# Nanobody contacts with a DUF4298 domain-containing protein

A tryptophan, flanked by small hydrophobic side chains and charged residues, marked the site studied on this DUF4298 domain-containing protein from Bacteroidota. All structures and binding outcomes described here were computed, not measured.

Target sequence: MSKEKEILEIERIKESLEYHFDKYKEYKSDAKNASRKKDRDRASDNMVTHAKFIENELYNPLVNSTISNGGQFQFESFWRYVESDLPDYLSKIEALLDQQKSEEEEKKD

Starting nanobody: EVQLVESGGGLVQAGESLRLSCAASGSDGNYFGVGWYRQPPGKQREGVAAITLSSNLLYAESVKGRFAISKANAKNTVYLQMNSLRPEDTAVYYCKVSGDDEDYWGQGTQVTVSS

Predicted starting complex, target first:
Amino acid sequence: MSKEKEILEIERIKESLEYHFDKYKEYKSDAKNASRKKDRDRASDNMVTHAKFIENELYNPLVNSTISNGGQFQFESFWRYVESDLPDYLSKIEALLDQQKSEEEEKKD
Amino acid sequence: EVQLVESGGGLVQAGESLRLSCAASGSDGNYFGVGWYRQPPGKQREGVAAITLSSNLLYAESVKGRFAISKANAKNTVYLQMNSLRPEDTAVYYCKVSGDDEDYWGQGTQVTVSS
């Protein structure tokens, strides 16, 4: 994969994480607060679905090593703390993007 | 609330195998991941193997190729197959299930590997 394609994919990953994180938080709130059990259960299922998308993006090789200290399976415990830890992961991905774009600009010279 | 019960520990000789089981009860079955952790004598608890929410399998480097994690959804049970056991695998083994707001831990099962 070319460096330009890698940058575009990392940008896609970041945007996907932001979207799914917003939806995850929305459904987590609904799962706790909806008045009917069927609505709470549906929200819980949707929350889990978005958590799966978040996990798949974070395991992508283009970002995984940047957000983990050696690829530890400790990532599993993160799900109960998604709201606290995901902003830090997004910041690290943004820094990775800045680094990759700077390296690509140097090559064009 | 989820209760986890580990079983299958014991005393074995180096090179032998054990299979640990972790049976879950009192849950609706929704969880974000499940894993095995161990605490060797005099050391901090460390991760061993996990099944992620998306069914990815994770292993500590020290156990890759020797241990296998699996689950039987119909039984709400997670297994750790431990092959080619070594004295350094001696530890109390715990299973853990990650929920949306808290983790649930089992009581632990002792595994002792003699040379």
């Amino acid at each position: 994969m070319s460096k330009e394609k890698e940058i575009l994919e990392i940008e896609r990953i970041k945007e996907s994480l932001e979207y799914h994180f917003d939806k995850y938080k929305e459904y987590k709130s609904d799962a706790k607060n909806a008045s009917r059990k069927k609505d709470r259960d549906r929200a819980s299922d949707n929350m889990v679905t978005h958590a799966k998308f978040i996990e798949n993006e974070l395991y992508n090789p283009l970002v995984n090593s940047t957000i983990s200290n050696g690829g530890q399976f400790q990532f599993e415990s993160f799900w109960r703390y998604v709201e606290s830890d995901l902003p830090d992961y997004l910041s690290k991905i943004e820094a990775l993007l800045d680094q990759q774009k700077s390296e690509e600009e140097e090559k064009k010279d | 609330e989820v209760q986890l019960v580990e079983s299958g520990g014991g005393l074995v000789q180096a090179g032998e195998s054990l299979r640990l089981s972790c049976a879950a009860s009192g849950s609706d079955g929704n969880y974000f991941g499940v894993g095995w952790y161990r605490q060797p004598p005099g050391k901090q608890r460390e991760g061993v193997a996990a099944i992620t929410l998306s069914s990815n399998l994770l292993y500590a480097e020290s156990v890759k190729g020797r241990f296998a994690i699996s689950k039987a959804n119909a039984k709400n049970t997670v297994y750790l197959q431990m092959n080619s056991l070594r004295p350094e695998d001696t530890a109390v083994y715990y299973c853990k299930v990650s929920g949306d707001d808290e983790d649930y831990w089992g009581q632990g099962t002792q595994v002792t590997v003699s040379s």

Numbering ran sequentially along each chain, not by an antibody scheme. Each mutant was built on and compared with the reference, the best design up to that point.

## CDR2 and the target helix

In I51N+L53H+N56K, binder L53 had packed against target V48, A51 and K52, and binder N56 against target Y59, while I51 had no stable contact. The prediction flagged this mutant as probably looser than the reference. It could not be placed reliably, so contacts offered no explanation.

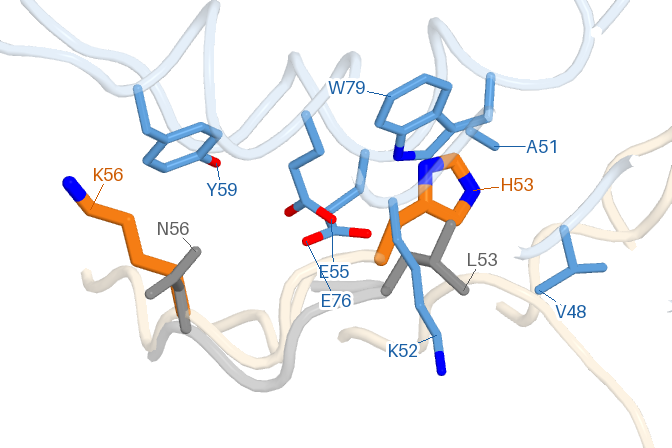
L53H+N56K overlaid on the reference pose near target V48, A51, K52 and Y59, with old side chains gray, new ones orange and target residues blue. Here and below, any dashes link polar atoms that lie close in one sampled model; some don't hold up in repeat predictions, and the text doesn't count them.

L53Y+D103T changed the same leucine and a CDR3 aspartate that lacked a steady partner. Versus the reference, it was predicted to bind far worse. No dependable pose emerged; tyrosine may have been too bulky for the leucine's niche.

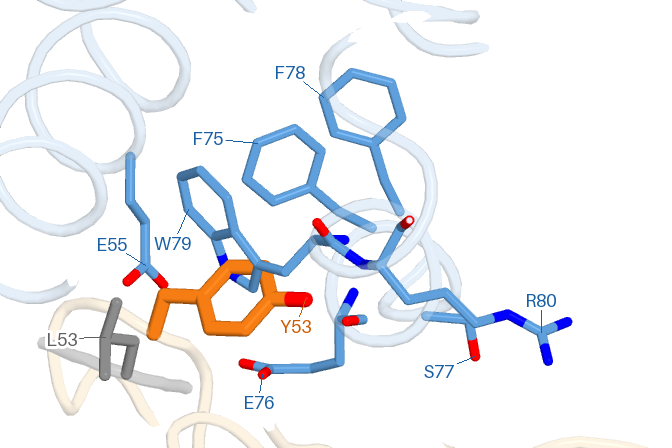
L53Y overlaid on the reference pose near target E55, F78 and W79.

L53R+D103Q replaced the same pair. Judged against the reference, its modelled hold was much looser. Its placement was also uncertain, and a long, charged side chain plausibly suited the largely nonpolar patch poorly.

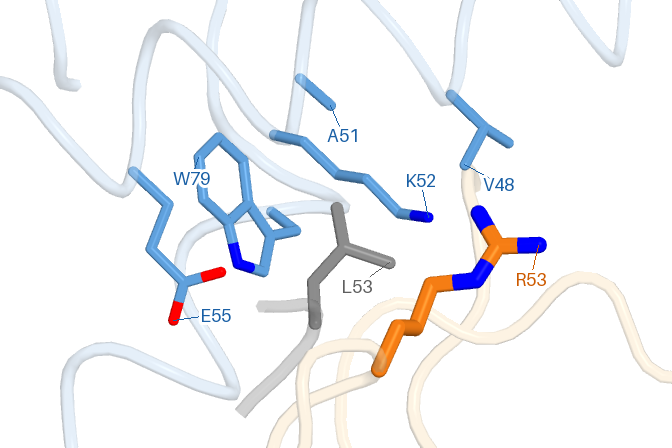
L53R overlaid on the reference pose near target V48, A51 and K52.

## The helical face and the surrounding binder loops

In N30R+S54A, binder N30 had grazed target S44, while binder S54 had packed against and hydrogen-bonded to target E55. The prediction was for probably tighter binding, and this mutant became the reference. R30 packed against and hydrogen-bonded to target S44 and formed a salt bridge with target D45. A54 kept the packing and backbone bond to E55, and binder L53 gained target W79. The new charge pair was a likely contributor, although neither mutation was tested alone.

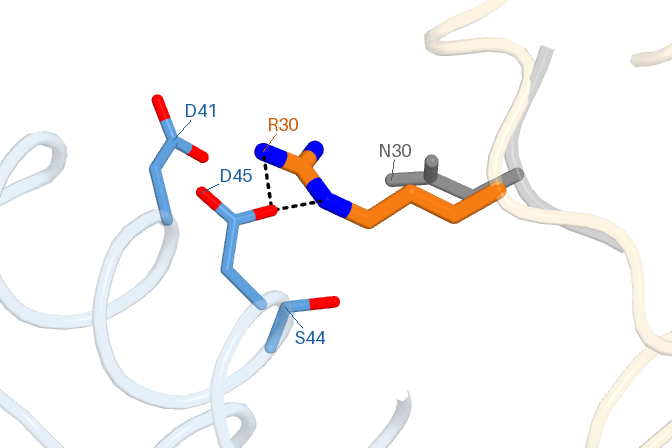
N30R with target D41, S44 and D45.

Before L53W+D103S, the leucine contacted target A51, K52 and W79, with a backbone bond to E55, and the aspartate now hydrogen-bonded to target S77. Versus the reference, predicted binding was worse. The pose shifted: W53 kept only A51 and the backbone bond, S103 had no stable partner, and binder F32 left target W79. The large indole may have displaced the loop.

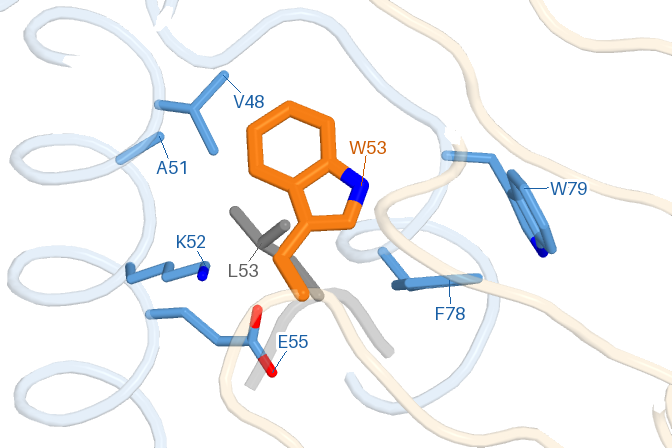
L53W with target A51, K52, E55 and W79.

R30L+L53Y+G99S replaced the arginine at target S44 and D45, the same leucine, and a glycine that brushed target W79 and R80. Judged against the reference, the computed hold was far looser. No reliable pose resulted; a lost charge pair and crowding by tyrosine were both possible causes.

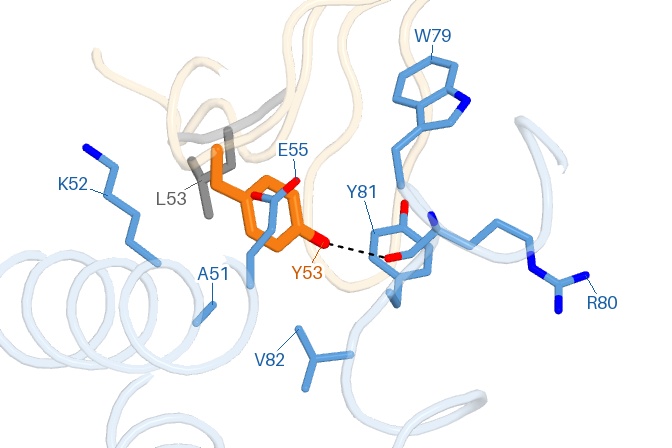
L53Y with target A51, K52, E55 and W79.

R30I+A50Y+D103T altered that arginine, an alanine resting on target F75, and the aspartate bonded to target S77. It was flagged in prediction as probably looser. I30 packed against target S44, M47 and V48, Y50 against target F75 and E76, and T103 grazed target R80. Binder K96 gained a salt bridge to target E76, but those to target D45 and K28 disappeared, perhaps outweighing the gains.

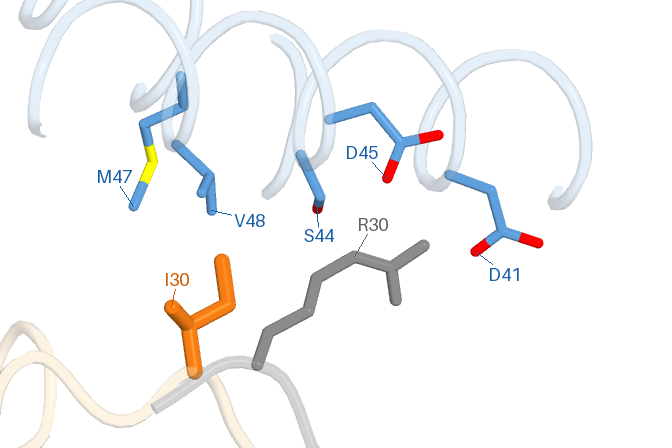
R30I with target S44, D45, M47 and V48.

In Y59D+D101N, binder Y59 had skimmed target F75, and binder D101 had formed salt bridges with target K28 and K32. Versus the reference, the mutant was expected to bind worse. D59 still skimmed F75, while binder G99, N101 and E102 made backbone hydrogen bonds with target R80. These may not have compensated for losing the lysine contacts.

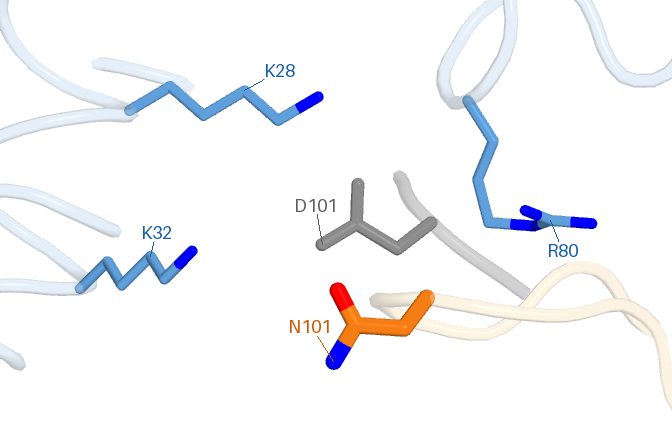
D101N with target K28, K32 and R80.

L53D+D103H exchanged the leucine lying against target A51, K52 and W79 and the aspartate at target S77. Its modelled grip was much weaker than the reference's. The pose was unresolved, but burying a carboxylate in the leucine's place would probably be costly.

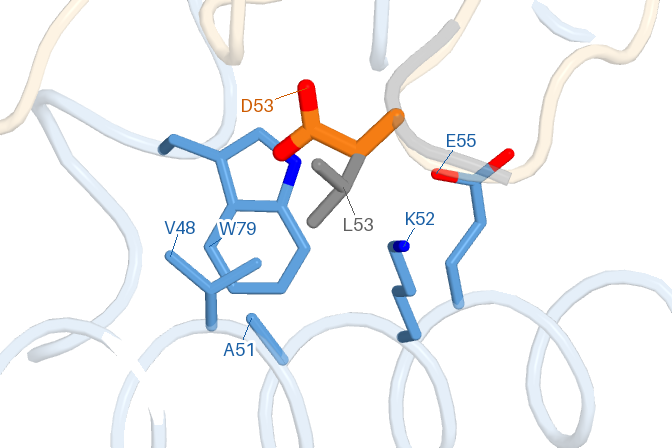
L53D overlaid on the reference pose near target A51, K52, E55 and W79.

In F32S+N56H, binder F32 had contacted target Y24, M47 and W79, while binder N56 had hydrogen-bonded to target E55 and rested on target Y59. Predicted binding was probably indistinguishable from that of the reference, which was retained. S32 only grazed W79; H56 packed against target E55 and Y59 and hydrogen-bonded to target N56. Either the phenyl ring mattered little or histidine offset its loss.

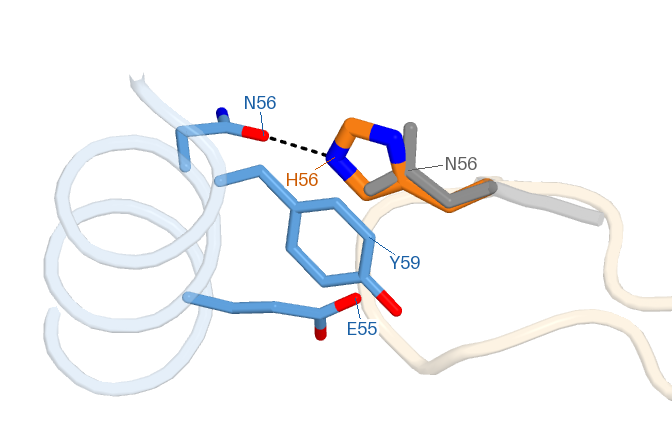
Binder N56H with target E55, N56 and Y59.

## The aromatic loop and its neighbours

In A50M+L58E+E102T, the alanine had touched target F75, the leucine target Y59, Q74 and F75, and the glutamate nothing consistently. Versus the reference, the mutant was predicted to bind better, and all its mutations were carried forward. In a shifted pose, M50 reached target F73, F75 and E76, and T102 brushed target R80. E58 hydrogen-bonded to target Y59 and the backbone of F73 and Q74, and packed against F73. Flexible nonpolar bulk and a hydrogen-bond acceptor appeared to suit this loop, although their contributions were not separated here.

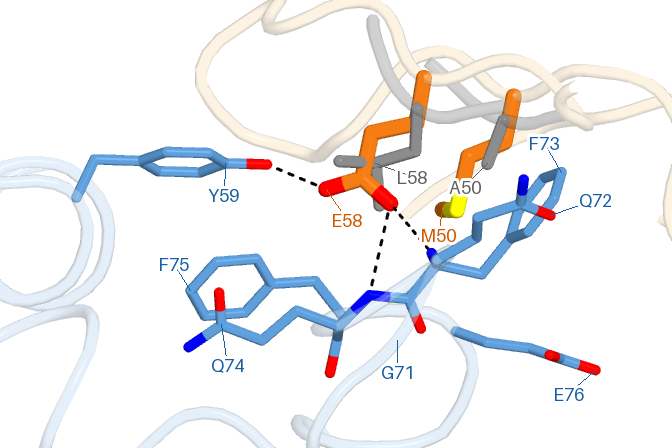
A50M+L58E with target Y59, F73, Q74, F75 and E76.

L53Q+S98G replaced the leucine at target A51, K52 and W79 and a serine in slight contact with target E76. Judged against the new reference, its computed hold was looser. Q53 traded target W79 for F78 and hydrogen-bonded to target E55, while G98 had no stable contact. A polar bond was perhaps a poor substitute for leucine's packing, though glycine may also have loosened CDR3.

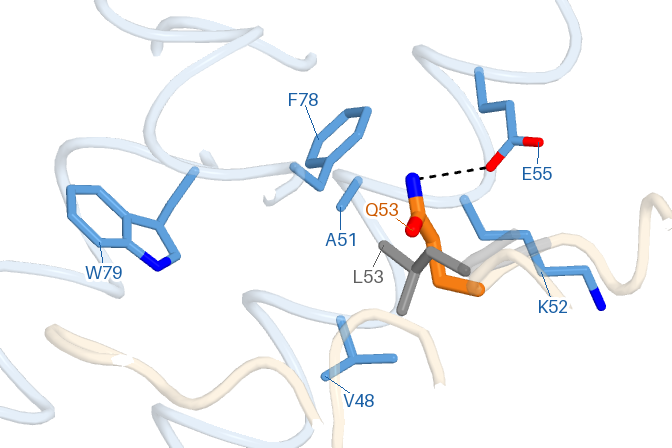
L53Q with target A51, E55, F78 and W79.

S98K changed only that serine beside target E76. The prediction marked it as probably looser than the reference. K98 lay against target R80, suggesting repulsion between positive charges.

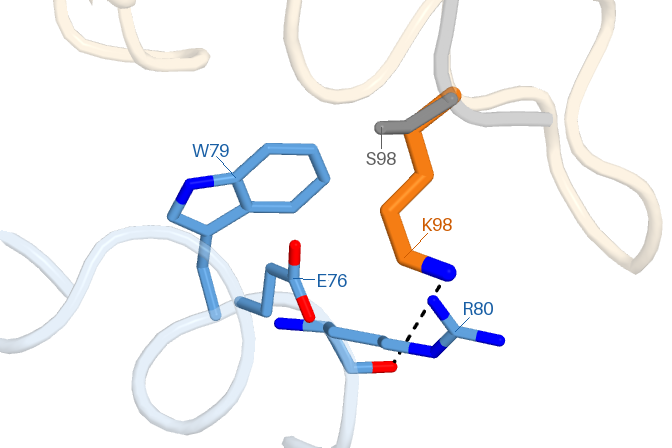
S98K with target E76, W79 and R80.

N56W replaced the binder asparagine that bonded to target E55 and rested on target Y59. Versus the reference, modelled binding improved, and this mutant took its place. W56 kept the Y59 packing and hydrogen-bonded to target N56. Histidine had made that bond too, so the broader ring against the tyrosine may have supplied the gain.

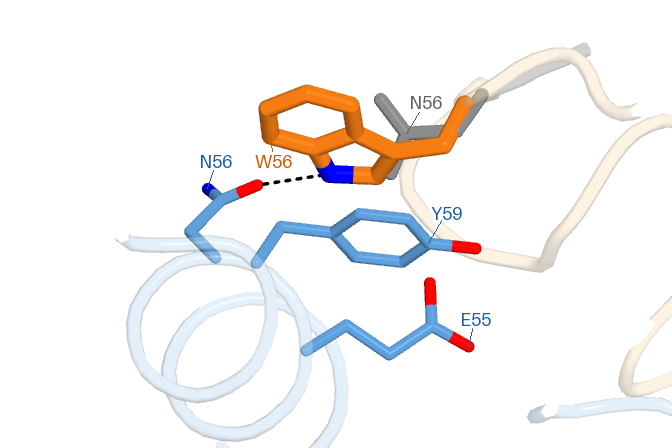
Binder N56W with target E55, N56 and Y59.

E58L removed the glutamate that packed against target Y59 and F73 and hydrogen-bonded to Y59 and the F73 backbone. Judged against the reference, the predicted hold was looser. L58 kept only the Y59 packing, binder M50 lost target F73, and binder K96 lost its salt bridge to target E76. This isolated reversal suggested that the carboxylate anchored the target loop.

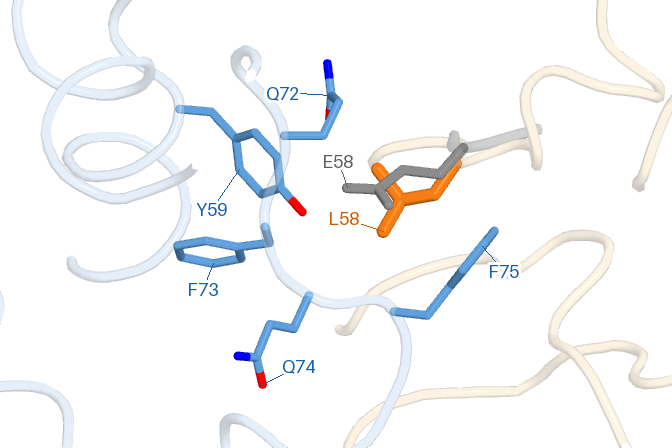
E58L with target Y59, F73 and Q74.

## The R80 and Y59 flanks of the target site

D103E lengthened a binder aspartate that by then formed a salt bridge with target R80. It was computed to be probably indistinguishable from the reference and was not adopted. E103 kept the bridge and added packing against R80, so either acid apparently served.

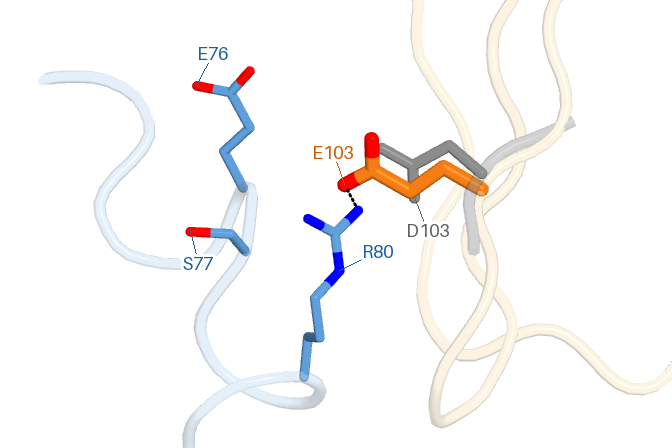
D103E with target E76, S77 and R80.

S55D+W56N+E58L changed a serine without stable contacts, the tryptophan at target N56 and Y59, and the glutamate at target Y59 and F73. Versus the reference, predicted binding was far worse. The pose moved, and D55 found no partner. Binder N56 bonded to target E55 and N56 and touched Y59, L58 lay against target Y59 and Q74, and binder Y37 lost target E76. Undoing two individually favourable choices probably explained much of the decline.

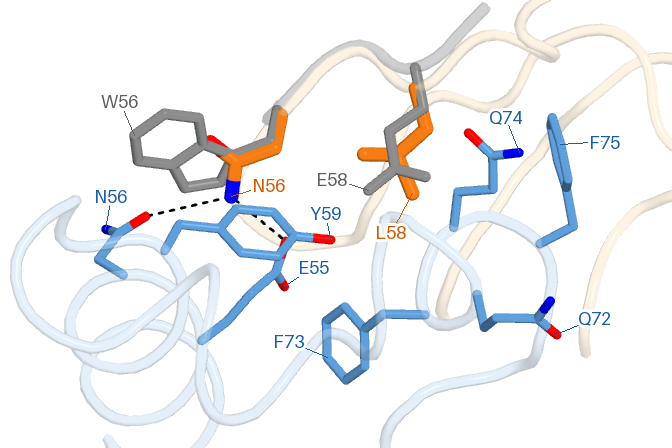
Binder W56N+E58L with target E55, N56, Y59 and F73.

D100P replaced a CDR3 aspartate that grazed target R80. Its modelled hold was neither firmer nor looser, and the reference stood. P100 lightly touched target Y24, K28, W79 and R80; binder F32 regained target Y24 and M47, and binder D101 its bridge to target K28. These added contacts did not explain the unchanged result.

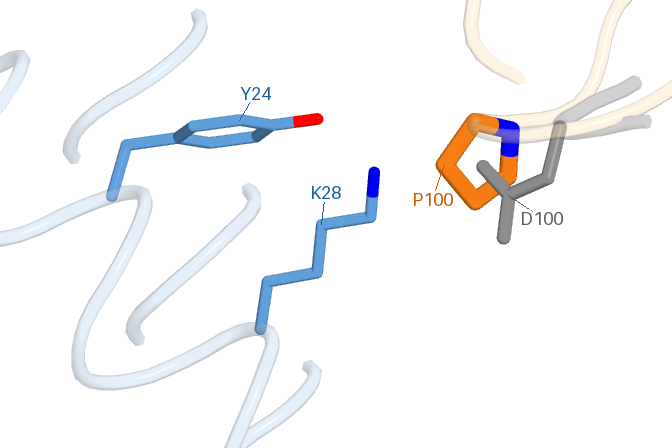
D100P with target Y24 and K28.

## The interface as a whole

The best design carried N30R+A50M+S54A+N56W+L58E+E102T. It was predicted to bind far better than the starting nanobody, with moderate confidence in the modelled interface.

Final nanobody: EVQLVESGGGLVQAGESLRLSCAASGSDGRYFGVGWYRQPPGKQREGVAMITLASWLEYAESVKGRFAISKANAKNTVYLQMNSLRPEDTAVYYCKVSGDDTDYWGQGTQVTVSS

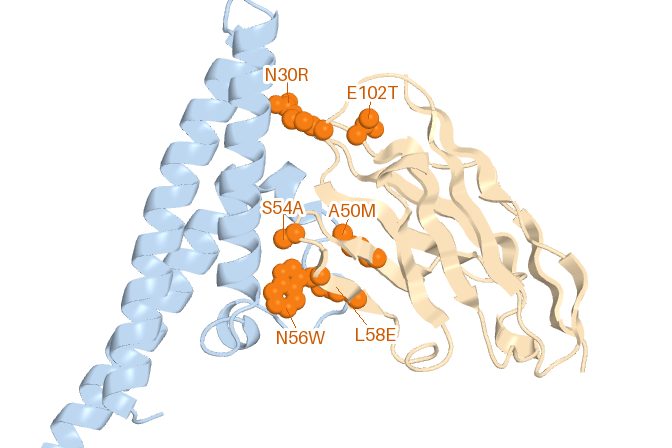
The final complex, with the target pale blue, the binder pale orange and side chains that differ from the start shown as orange spheres.

The predictions favoured an interface carried by CDR2. Single mutations supported a large aromatic, binder W56, against target Y59, and a hydrogen-bond acceptor, binder E58, between that tyrosine and the target F73 backbone. Binder position 53 appeared to need a medium aliphatic side chain against target A51, K52 and W79: every aromatic, polar or charged replacement fared worse, although always alongside other mutations. Binder R30, M50 and A54 were favoured only in combinations, and R30 ended against target M47 and V48 without its earlier salt bridge.

At the edge, the preferred design paired binder Y37 and K96 with target E76, and an acid at binder position 103 with target R80. The predictions argued against replacing binder L53, returning position 58 to leucine, or putting a positive charge at position 98 beside target R80.